The target is a DNA-binding transcriptional regulator of the ArsR family, from Bacteroidota; the chain shown may be just one domain of it.

Target sequence: MTTSFLSTKKLEGAALILKTMAHPLRLGIVDLLRHYKRLSVNEICEHLGSEQSLTSHHLTGMRLKGLLFCEREGKNMYYSLRLKEISQVVSTVEELS

The starting design is a 94-residue minibinder: SDELEEFLEKFFKEYYEFKEEAEEEEEEEEEEEEGEVTPENVRIFAELSLAFGSILIKFHLKNGEIEEARALFNGFSKLPGLEKMKKALKKILQ

Folding the sequences together gives this model.
């Protein structure tokens, strides 16, 4: 409606985001953050039952690729979703509507 | 329509490059942390791509752009996975 066509740059960005999400743990992280909005690394590990070093590695990779925001509060690092559109993709896969 | 075809071409180029990386990784293994390209991750990428495509298709349908929606469906339906979603979209687009 407001946009006619995706630019090459936007297309490359979308593909990169999708490739970055193509991992079970990363999908779990996106699902948690769309529900809880922001969580610390420890909270994410508790929900997923995952190891902290592995989870932190994925969170760093997702942040560097533009999927997540990271904020320090005291001694904790908090993560949240950068792009709401990505949570829509995940919910679409889940709902099949 | 030419712009839509170019979009799909570039999107599938990314998919096939990602798939080729998984095939190369199976032949030569590396010591690495999690996050590697694997056949499972290729399948996940295809399913995410289908979900993304379905959102674009629904956007076009909401705007009354049926031919654009049909063209997107034809392109994205070639990706494996989400067969229930593909069936539903196919009925809407017929």
């Amino acid at each position: 409606m407001t946009t006619s066509f995706l630019s090459t740059k936007k297309l490359e960005g979308a593909a990169l985001i999708l490739k970055t999400m193509a991992h079970p743990l990363r999908l779990g992280i996106v699902d948690l953050l769309r529900h809880y909005k922001r969580l610390s690394v420890n909270e994410i590990c508790e929900h997923l039952g995952s190891e902290q070093s592995l989870t932190s590695h994925h969170l760093t990779g997702m942040r560097l690729k533009g999927l997540l925001f990271c904020e320090r509060e005291g001694k904790n690092m908090y993560y949240s979703l950068r792009l709401k559109e990505i949570s829509q993709v995940v919910s679409t896969v889940e709902e099949l509507s | 329509s030419d712009e839509l075809e170019e979009f799909l071409e570039k999107f599938f180029k990314e998919y096939y490059e990602f798939k080729e990386e998984a095939e190369e990784e199976e032949e030569e293994e590396e010591e690495e942390e999690e996050g590697e390209v694997t056949p499972e991750n290729v399948r996940i990428f295809a399913e995410l791509s289908l979900a993304f495509g379905s959102i674009l298709i629904k956007f076009h349908l909401k705007n009354g752009e049926i031919e654009e929606a049909r063209a997107l469906f034809n392109g994205f339906s070639k990706l494996p996975g989400l067969e229930k979603m593909k069936k539903a979209l196919k009925k809407i687009l017929q």

The site takes in the target's N-terminal stretch from F5 to L27, its helical residues L54, H57 and H58, and its C-terminal end from Q88 to S97. All structures and binding effects here are computed rather than measured, so they may be mistaken. Each variant is built on and compared with the reference, the best design up to that point.

## Variant 1

Problem: Binder loop residue E33 lies against target H57. In binder helix 2, S49 grazes target L18, A51 meets target T92 and V93, and I55 meets target Q88 and V89. What does E33->Q/S49->F/A51->N/I55->F do?

Solution: It is predicted to impair binding severely, leaving no reliable pose. Three larger side chains may crowd the face of helix 2, though no single mutation can be blamed.

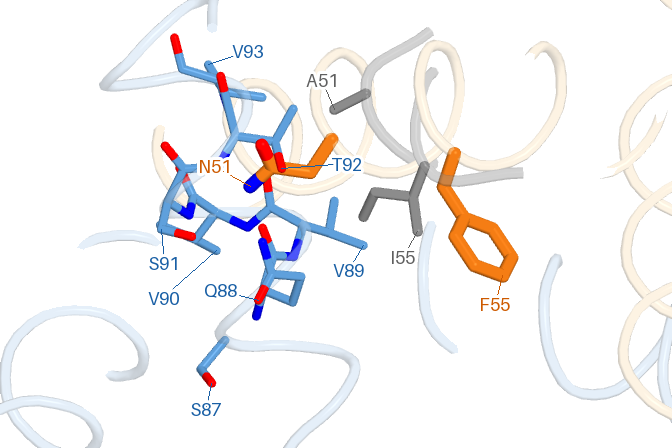
I55->F and A51->N are overlaid on the reference pose near target Q88, V89, T92 and V93, with old side chains gray, new ones orange and target residues blue. Here and below, any dashes link polar atoms that lie close in one sampled model; only those that persist from model to model count as bonds in the text.

## Variant 2

Problem: Binder E34, in the loop, rests on target L54, while E47 in helix 2 just reaches target V93. How does E34->P/E47->M fare?

Solution: This variant is predicted to bind more tightly and becomes the reference. P34 makes no steady contact, M47 packs against target V93, and binder F52 gains target F5. Methionine plausibly suits a valine neighbor better than charged glutamate does, but proline could also help by stiffening the loop.

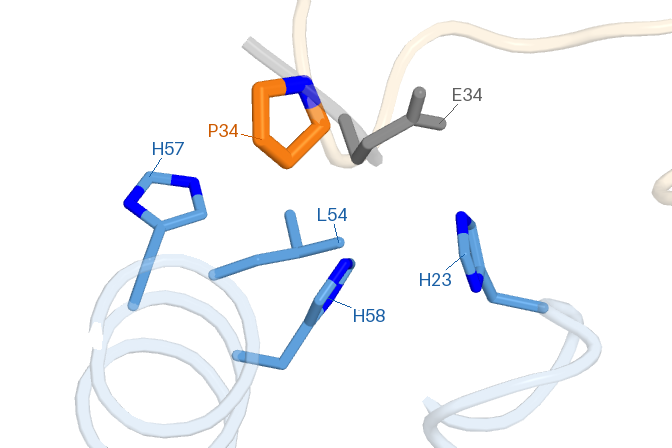
E34->P is shown with target H23, L54, H57 and H58.

## Variant 3

Problem: In binder helix 2, I44 sits on target A22, H23 and P24, and I55 on target M1, Q88, V89 and T92. What follows from I44->Q/I55->Q?

Solution: The pair is predicted to diminish binding greatly, and no trustworthy pose emerges. Burying polar amides in place of branched hydrocarbons is probably costly at one or both positions.

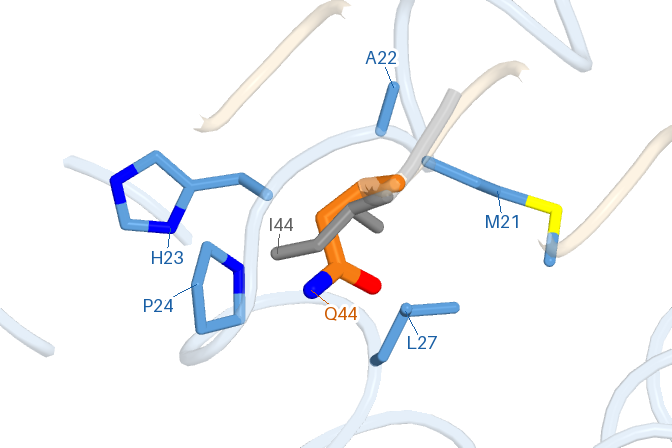
I44->Q is shown with target A22, H23 and P24.

## Variant 4

Problem: Binder loop residue P34 has no lasting partner, and E40 in helix 2 leans on target P24. What is the effect of P34->K/E40->D?

Solution: Predicted binding is essentially unchanged, so the reference stays. Neither K34 nor the shorter D40 holds a steady contact, while binder L56 picks up target L11. Both mutated positions seem peripheral.

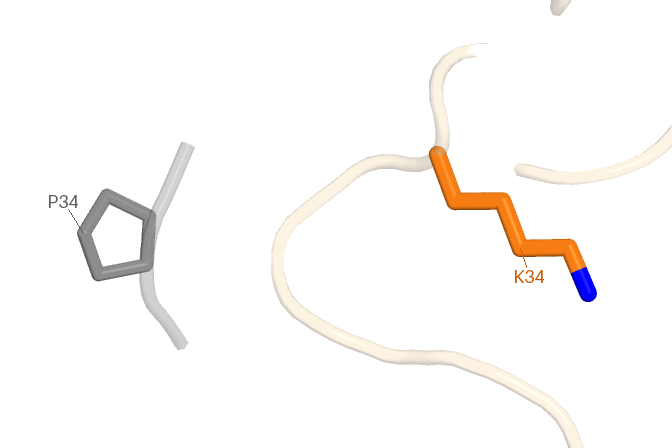
P34->K is shown with the old binder laid onto the new pose and no target residue near enough to draw.

## Variant 5

Problem: Binder L48, midway along helix 2, nestles among target L18, M21 and V89. Nearby, binder L50 only brushes target L96. What happens with L48->V/L50->A?

Solution: The variant is predicted to bind far more weakly, without a dependable pose. Valine may be too short to fill the hydrophobic space that L48 occupies, although trimming L50 could also contribute.

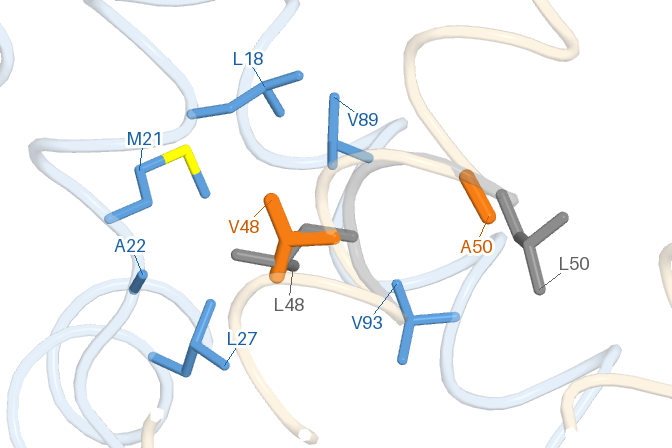
L48->V and L50->A are shown with target L18, M21, V89 and V93.

## Variant 6

Problem: Binder P34 lacks a steady contact, whereas I44 covers target A22, H23 and P24. Where does P34->A/I44->Q lead?

Solution: It is predicted to impair binding sharply, and the pose becomes uncertain. Position 34 accepts lysine in variant 4, so suspicion falls on I44->Q, which is shared with variant 3.

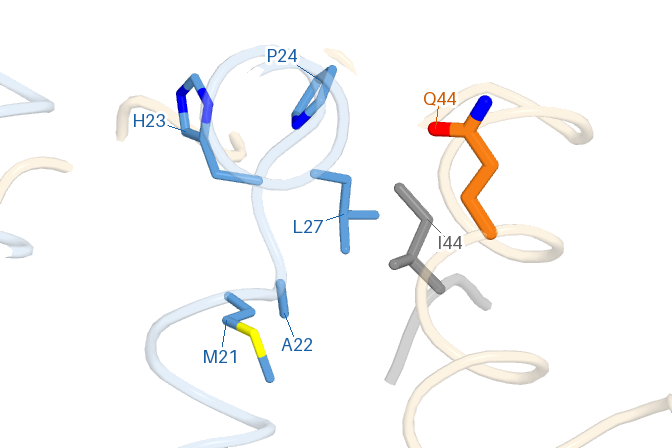
I44->Q appears beside target M21, A22, H23 and P24.

## Variant 7

Problem: Binder F11 in helix 1 contacts target A15 and L18. In helix 2, I44 covers target A22 to P24, F52 meets target F5, A14 and L18, and K58 forms a salt bridge with target E95. What does F11->M/I44->S/F52->Y/K58->R do?

Solution: Together these mutations are predicted to diminish binding drastically, with no credible pose. Arginine keeps the charge, so the likelier causes are the lost ring at 11 or the hydroxyls brought to nonpolar contacts at 44 and 52.

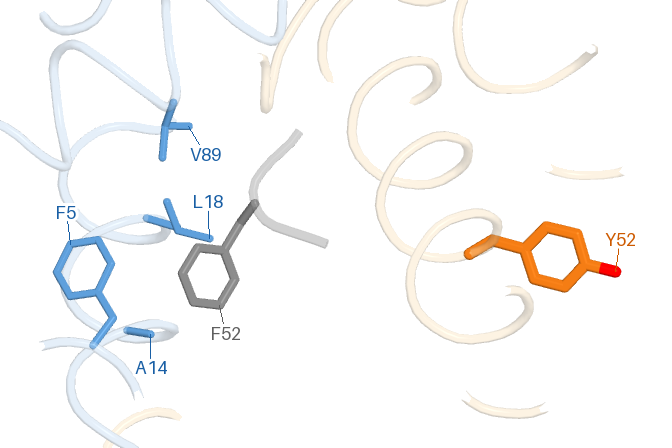
F52->Y is overlaid on the reference pose with target F5, A14, L18 and V89.

## Variant 8

Problem: Binder F7 in helix 1 touches target L11. L48 and F52 both press on target L18 and its surroundings, and L50 skims target L96. How does F7->Y/L48->I/L50->M/F52->M compare?

Solution: It is predicted to bind much more weakly, and cannot be placed with confidence. The substitutions are conservative, which suggests that shape matters as well as hydrophobicity. Isoleucine, like valine, branches close to the backbone and may fit position 48 poorly.

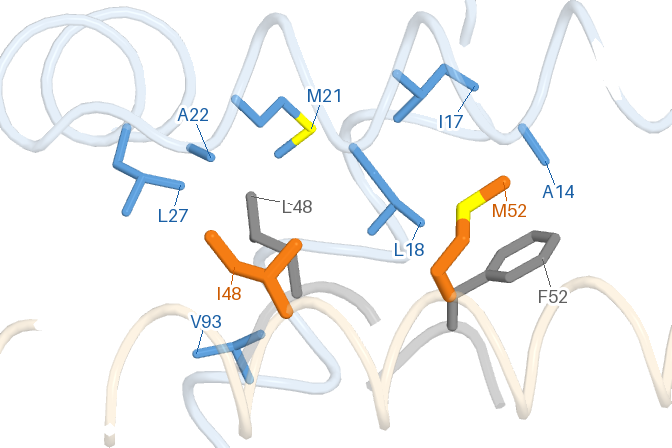
L48->I and F52->M are shown with target A14, L18 and M21.

## Variant 9

Problem: Binder F7 rests on target L11. Along helix 2, S49 grazes target L18, L56 contacts target L6, and K58 pairs with target E95. What comes of F7->M/S49->D/L56->F/K58->I?

Solution: This set is predicted to impair binding heavily and yields no reliable pose. Placing a charge near target L18 and removing the partner of target E95 are both plausible costs, but they are not tested separately.

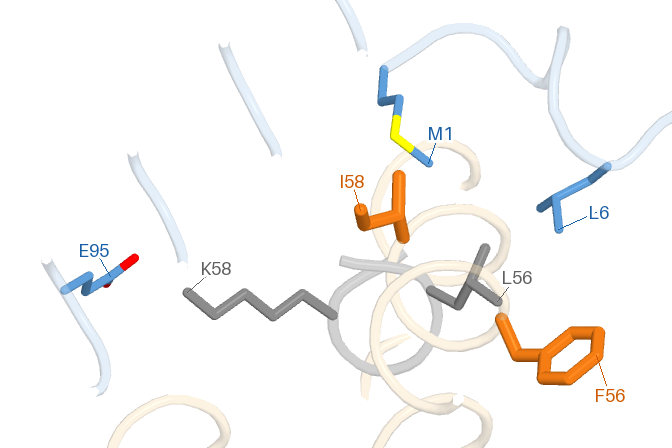
L56->F and K58->I are overlaid on the reference pose with target M1, L6 and E95.

## Variant 10

Problem: Binder F18 in helix 1 lies on target K19 and A22. In helix 2, L48 and F52 flank target L18, and F59 meets target L6. What is the result of F18->I/L48->V/F52->Y/F59->A?

Solution: The variant is predicted to bind far more weakly, with its placement unresolved. L48->V and F52->Y each recur from earlier setbacks, so disturbed packing around target L18 is a reasonable guess.

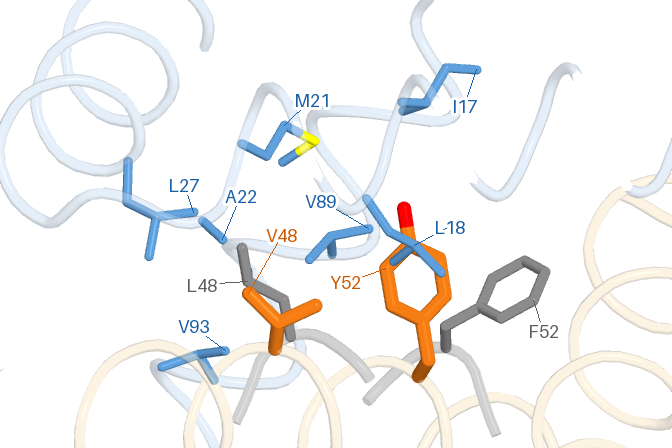
L48->V and F52->Y are shown with target L18, M21 and V89.

## Variant 11

Problem: Binder F7 touches target L11, F18 touches target K19 and A22, and F59 touches target L6. Binder loop residue G35 has no steady partner. How does F7->L/F18->M/G35->D/F59->E fare?

Solution: It is predicted to boost binding and takes over as the reference. D35 forms a hydrogen bond with target H57. L7 keeps target L11, M18 keeps only target K19, and E59 hardly reaches target L6.

Elsewhere, binder F11 gains target A14, binder E14 shifts its packing from target A15 to K19, and binder N41 stops packing on target A22. The new hydrogen bond may explain the gain, but it is not isolated. Evidently the three replaced rings are dispensable in this combination.

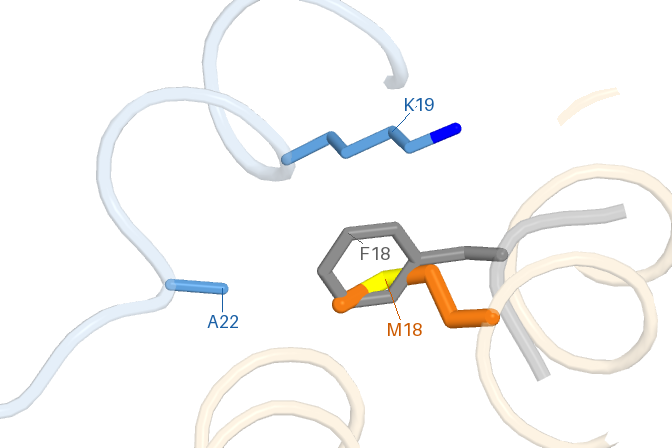
F18->M is shown with target K19 and A22.

## Variant 12

Problem: Binder N41, early in helix 2, hydrogen-bonds to the backbone of target A22. Further along, S54 lightly touches target T92 and L96. What does N41->D/S54->G do?

Solution: The pair is predicted to diminish binding severely, leaving no convincing pose. If asparagine donates its hydrogen bond to a backbone carbonyl, aspartate cannot replace it. Glycine may also loosen the helix.

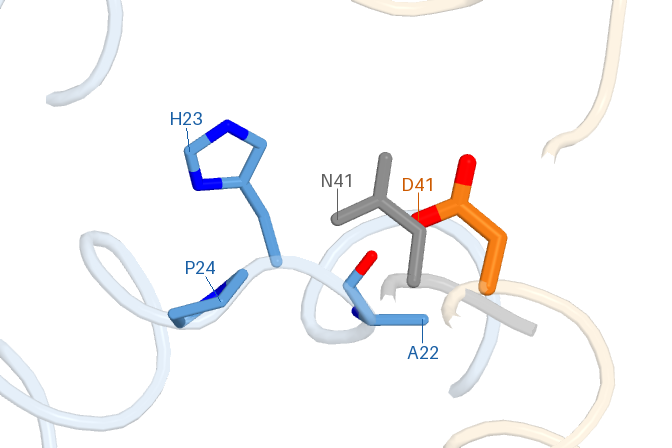
N41->D is shown with target A22, H23 and P24.

## Variant 13

Problem: Binder E14 in helix 1 lies against target L16 and K19, forming a salt bridge with the latter. Binder K58 bridges to target E95. What follows from E14->P/K58->I?

Solution: This variant is predicted to bind much more weakly. The pose shifts, and neither new residue holds a contact. Binder F11 loses target A14 and L18, and binder M18 loses target K19, although binder F52 gains target V89. Losing the salt bridges probably matters, and proline may distort helix 1.

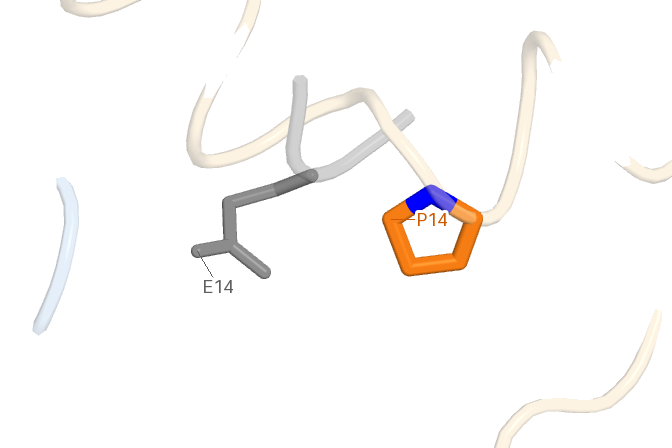
E14->P is shown with the old binder laid onto the new pose and no target residue within drawing range.

## Variant 14

Problem: Binder K10 in helix 1 skims target E12 and A15, while F52 sits among target F5, L6, A14 and L18. What happens with K10->R/F52->D?

Solution: It is predicted to impair binding greatly, and no dependable pose remains. Lysine to arginine is mild, so the likely cause is a carboxylate replacing a ring in a hydrophobic cluster.

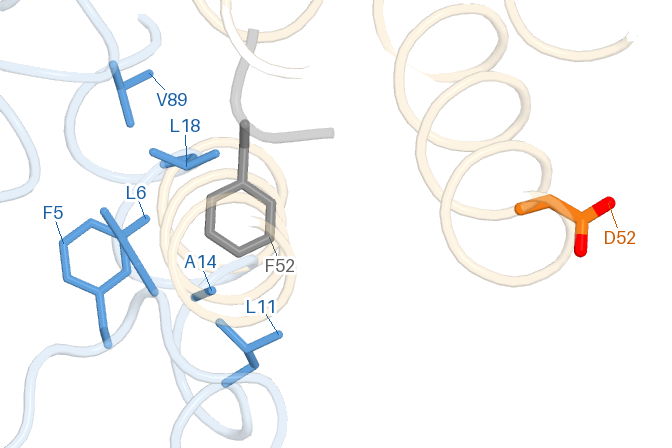
F52->D is overlaid on the reference pose with target F5, L6, A14 and L18.

## Variant 15

Problem: Binder F52 occupies that same cluster, and K84 in helix 4 contacts target S97. What is the effect of F52->A/K84->S?

Solution: The variant is predicted to bind far more weakly, in a shifted pose. A52 reaches only target L18, and S84 has no stable contact. Alanine adds no charge, so lost bulk alone may be costly at 52, though the mutation at 84 could share the blame.

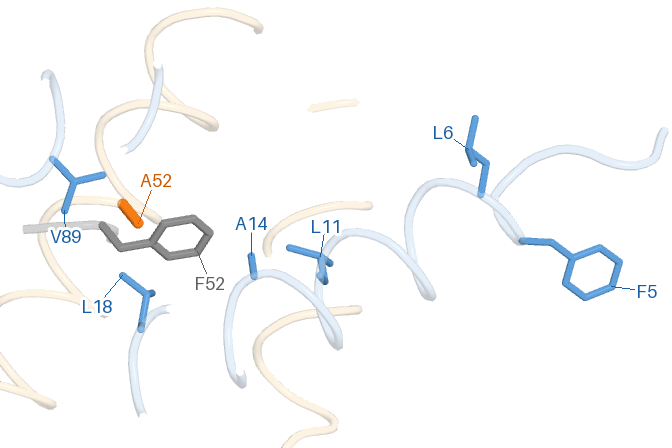
F52->A is shown with target F5, L6, A14 and L18.

## Variant 16

Problem: Binder I44 covers target A22, H23 and P24, and L50 brushes target L96. How does I44->G/L50->I compare?

Solution: It is predicted to diminish binding, though not drastically. G44 scarcely touches target A22, and I50 still just brushes target L96. Binder M85 gains target V93, while binder E14 loses its packing on target K19. Lost nonpolar coverage at 44 is the likely cost; the contacts do not explain why this variant suffers less than those with glutamine or serine there.

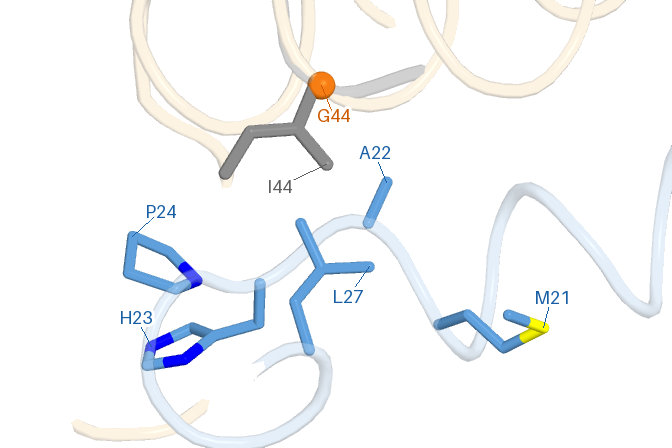
I44->G is shown with target A22, H23 and P24.

## The final design

The best design is variant 11, which carries E34->P/E47->M and F7->L/F18->M/G35->D/F59->E. It is predicted to bind far more tightly than the starting design, with a confidently modelled interface.

Final sequence: SDELEELLEKFFKEYYEMKEEAEEEEEEEEEEEPDEVTPENVRIFAMLSLAFGSILIKEHLKNGEIEEARALFNGFSKLPGLEKMKKALKKILQ

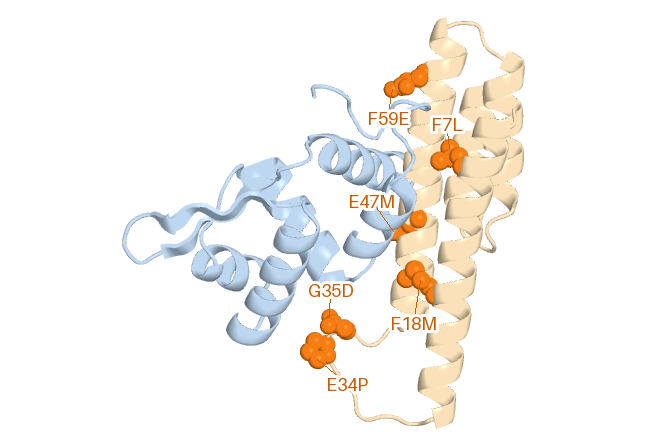
The whole final complex shows the target in pale blue, the binder in pale orange and the side chains that differ from the start as orange spheres.

## What this target wants

The predictions favor a hydrophobic face on binder helix 2: isoleucine at 44 over target A22 to P24, leucine at 48 against target L18, M21 and V89, and phenylalanine at 52 among target F5, L6, A14 and L18. Binder F11 and F45 also surround target L18, while A51 and I55 meet the target's C-terminal helix.

Around this core, the favored design has polar links from binder N41 to the target A22 backbone, binder D35 to target H57, binder E14 to target K19, and binder K58 to target E95. Binder positions 7, 18, 34, 40 and 59 allow some change.

Since mutations always come in groups, advice on single positions is inferred. The predictions disfavor polar or smaller residues at 44 and 52, valine or isoleucine at 48, and combinations that remove the polar links or put proline or glycine into the contacting helices.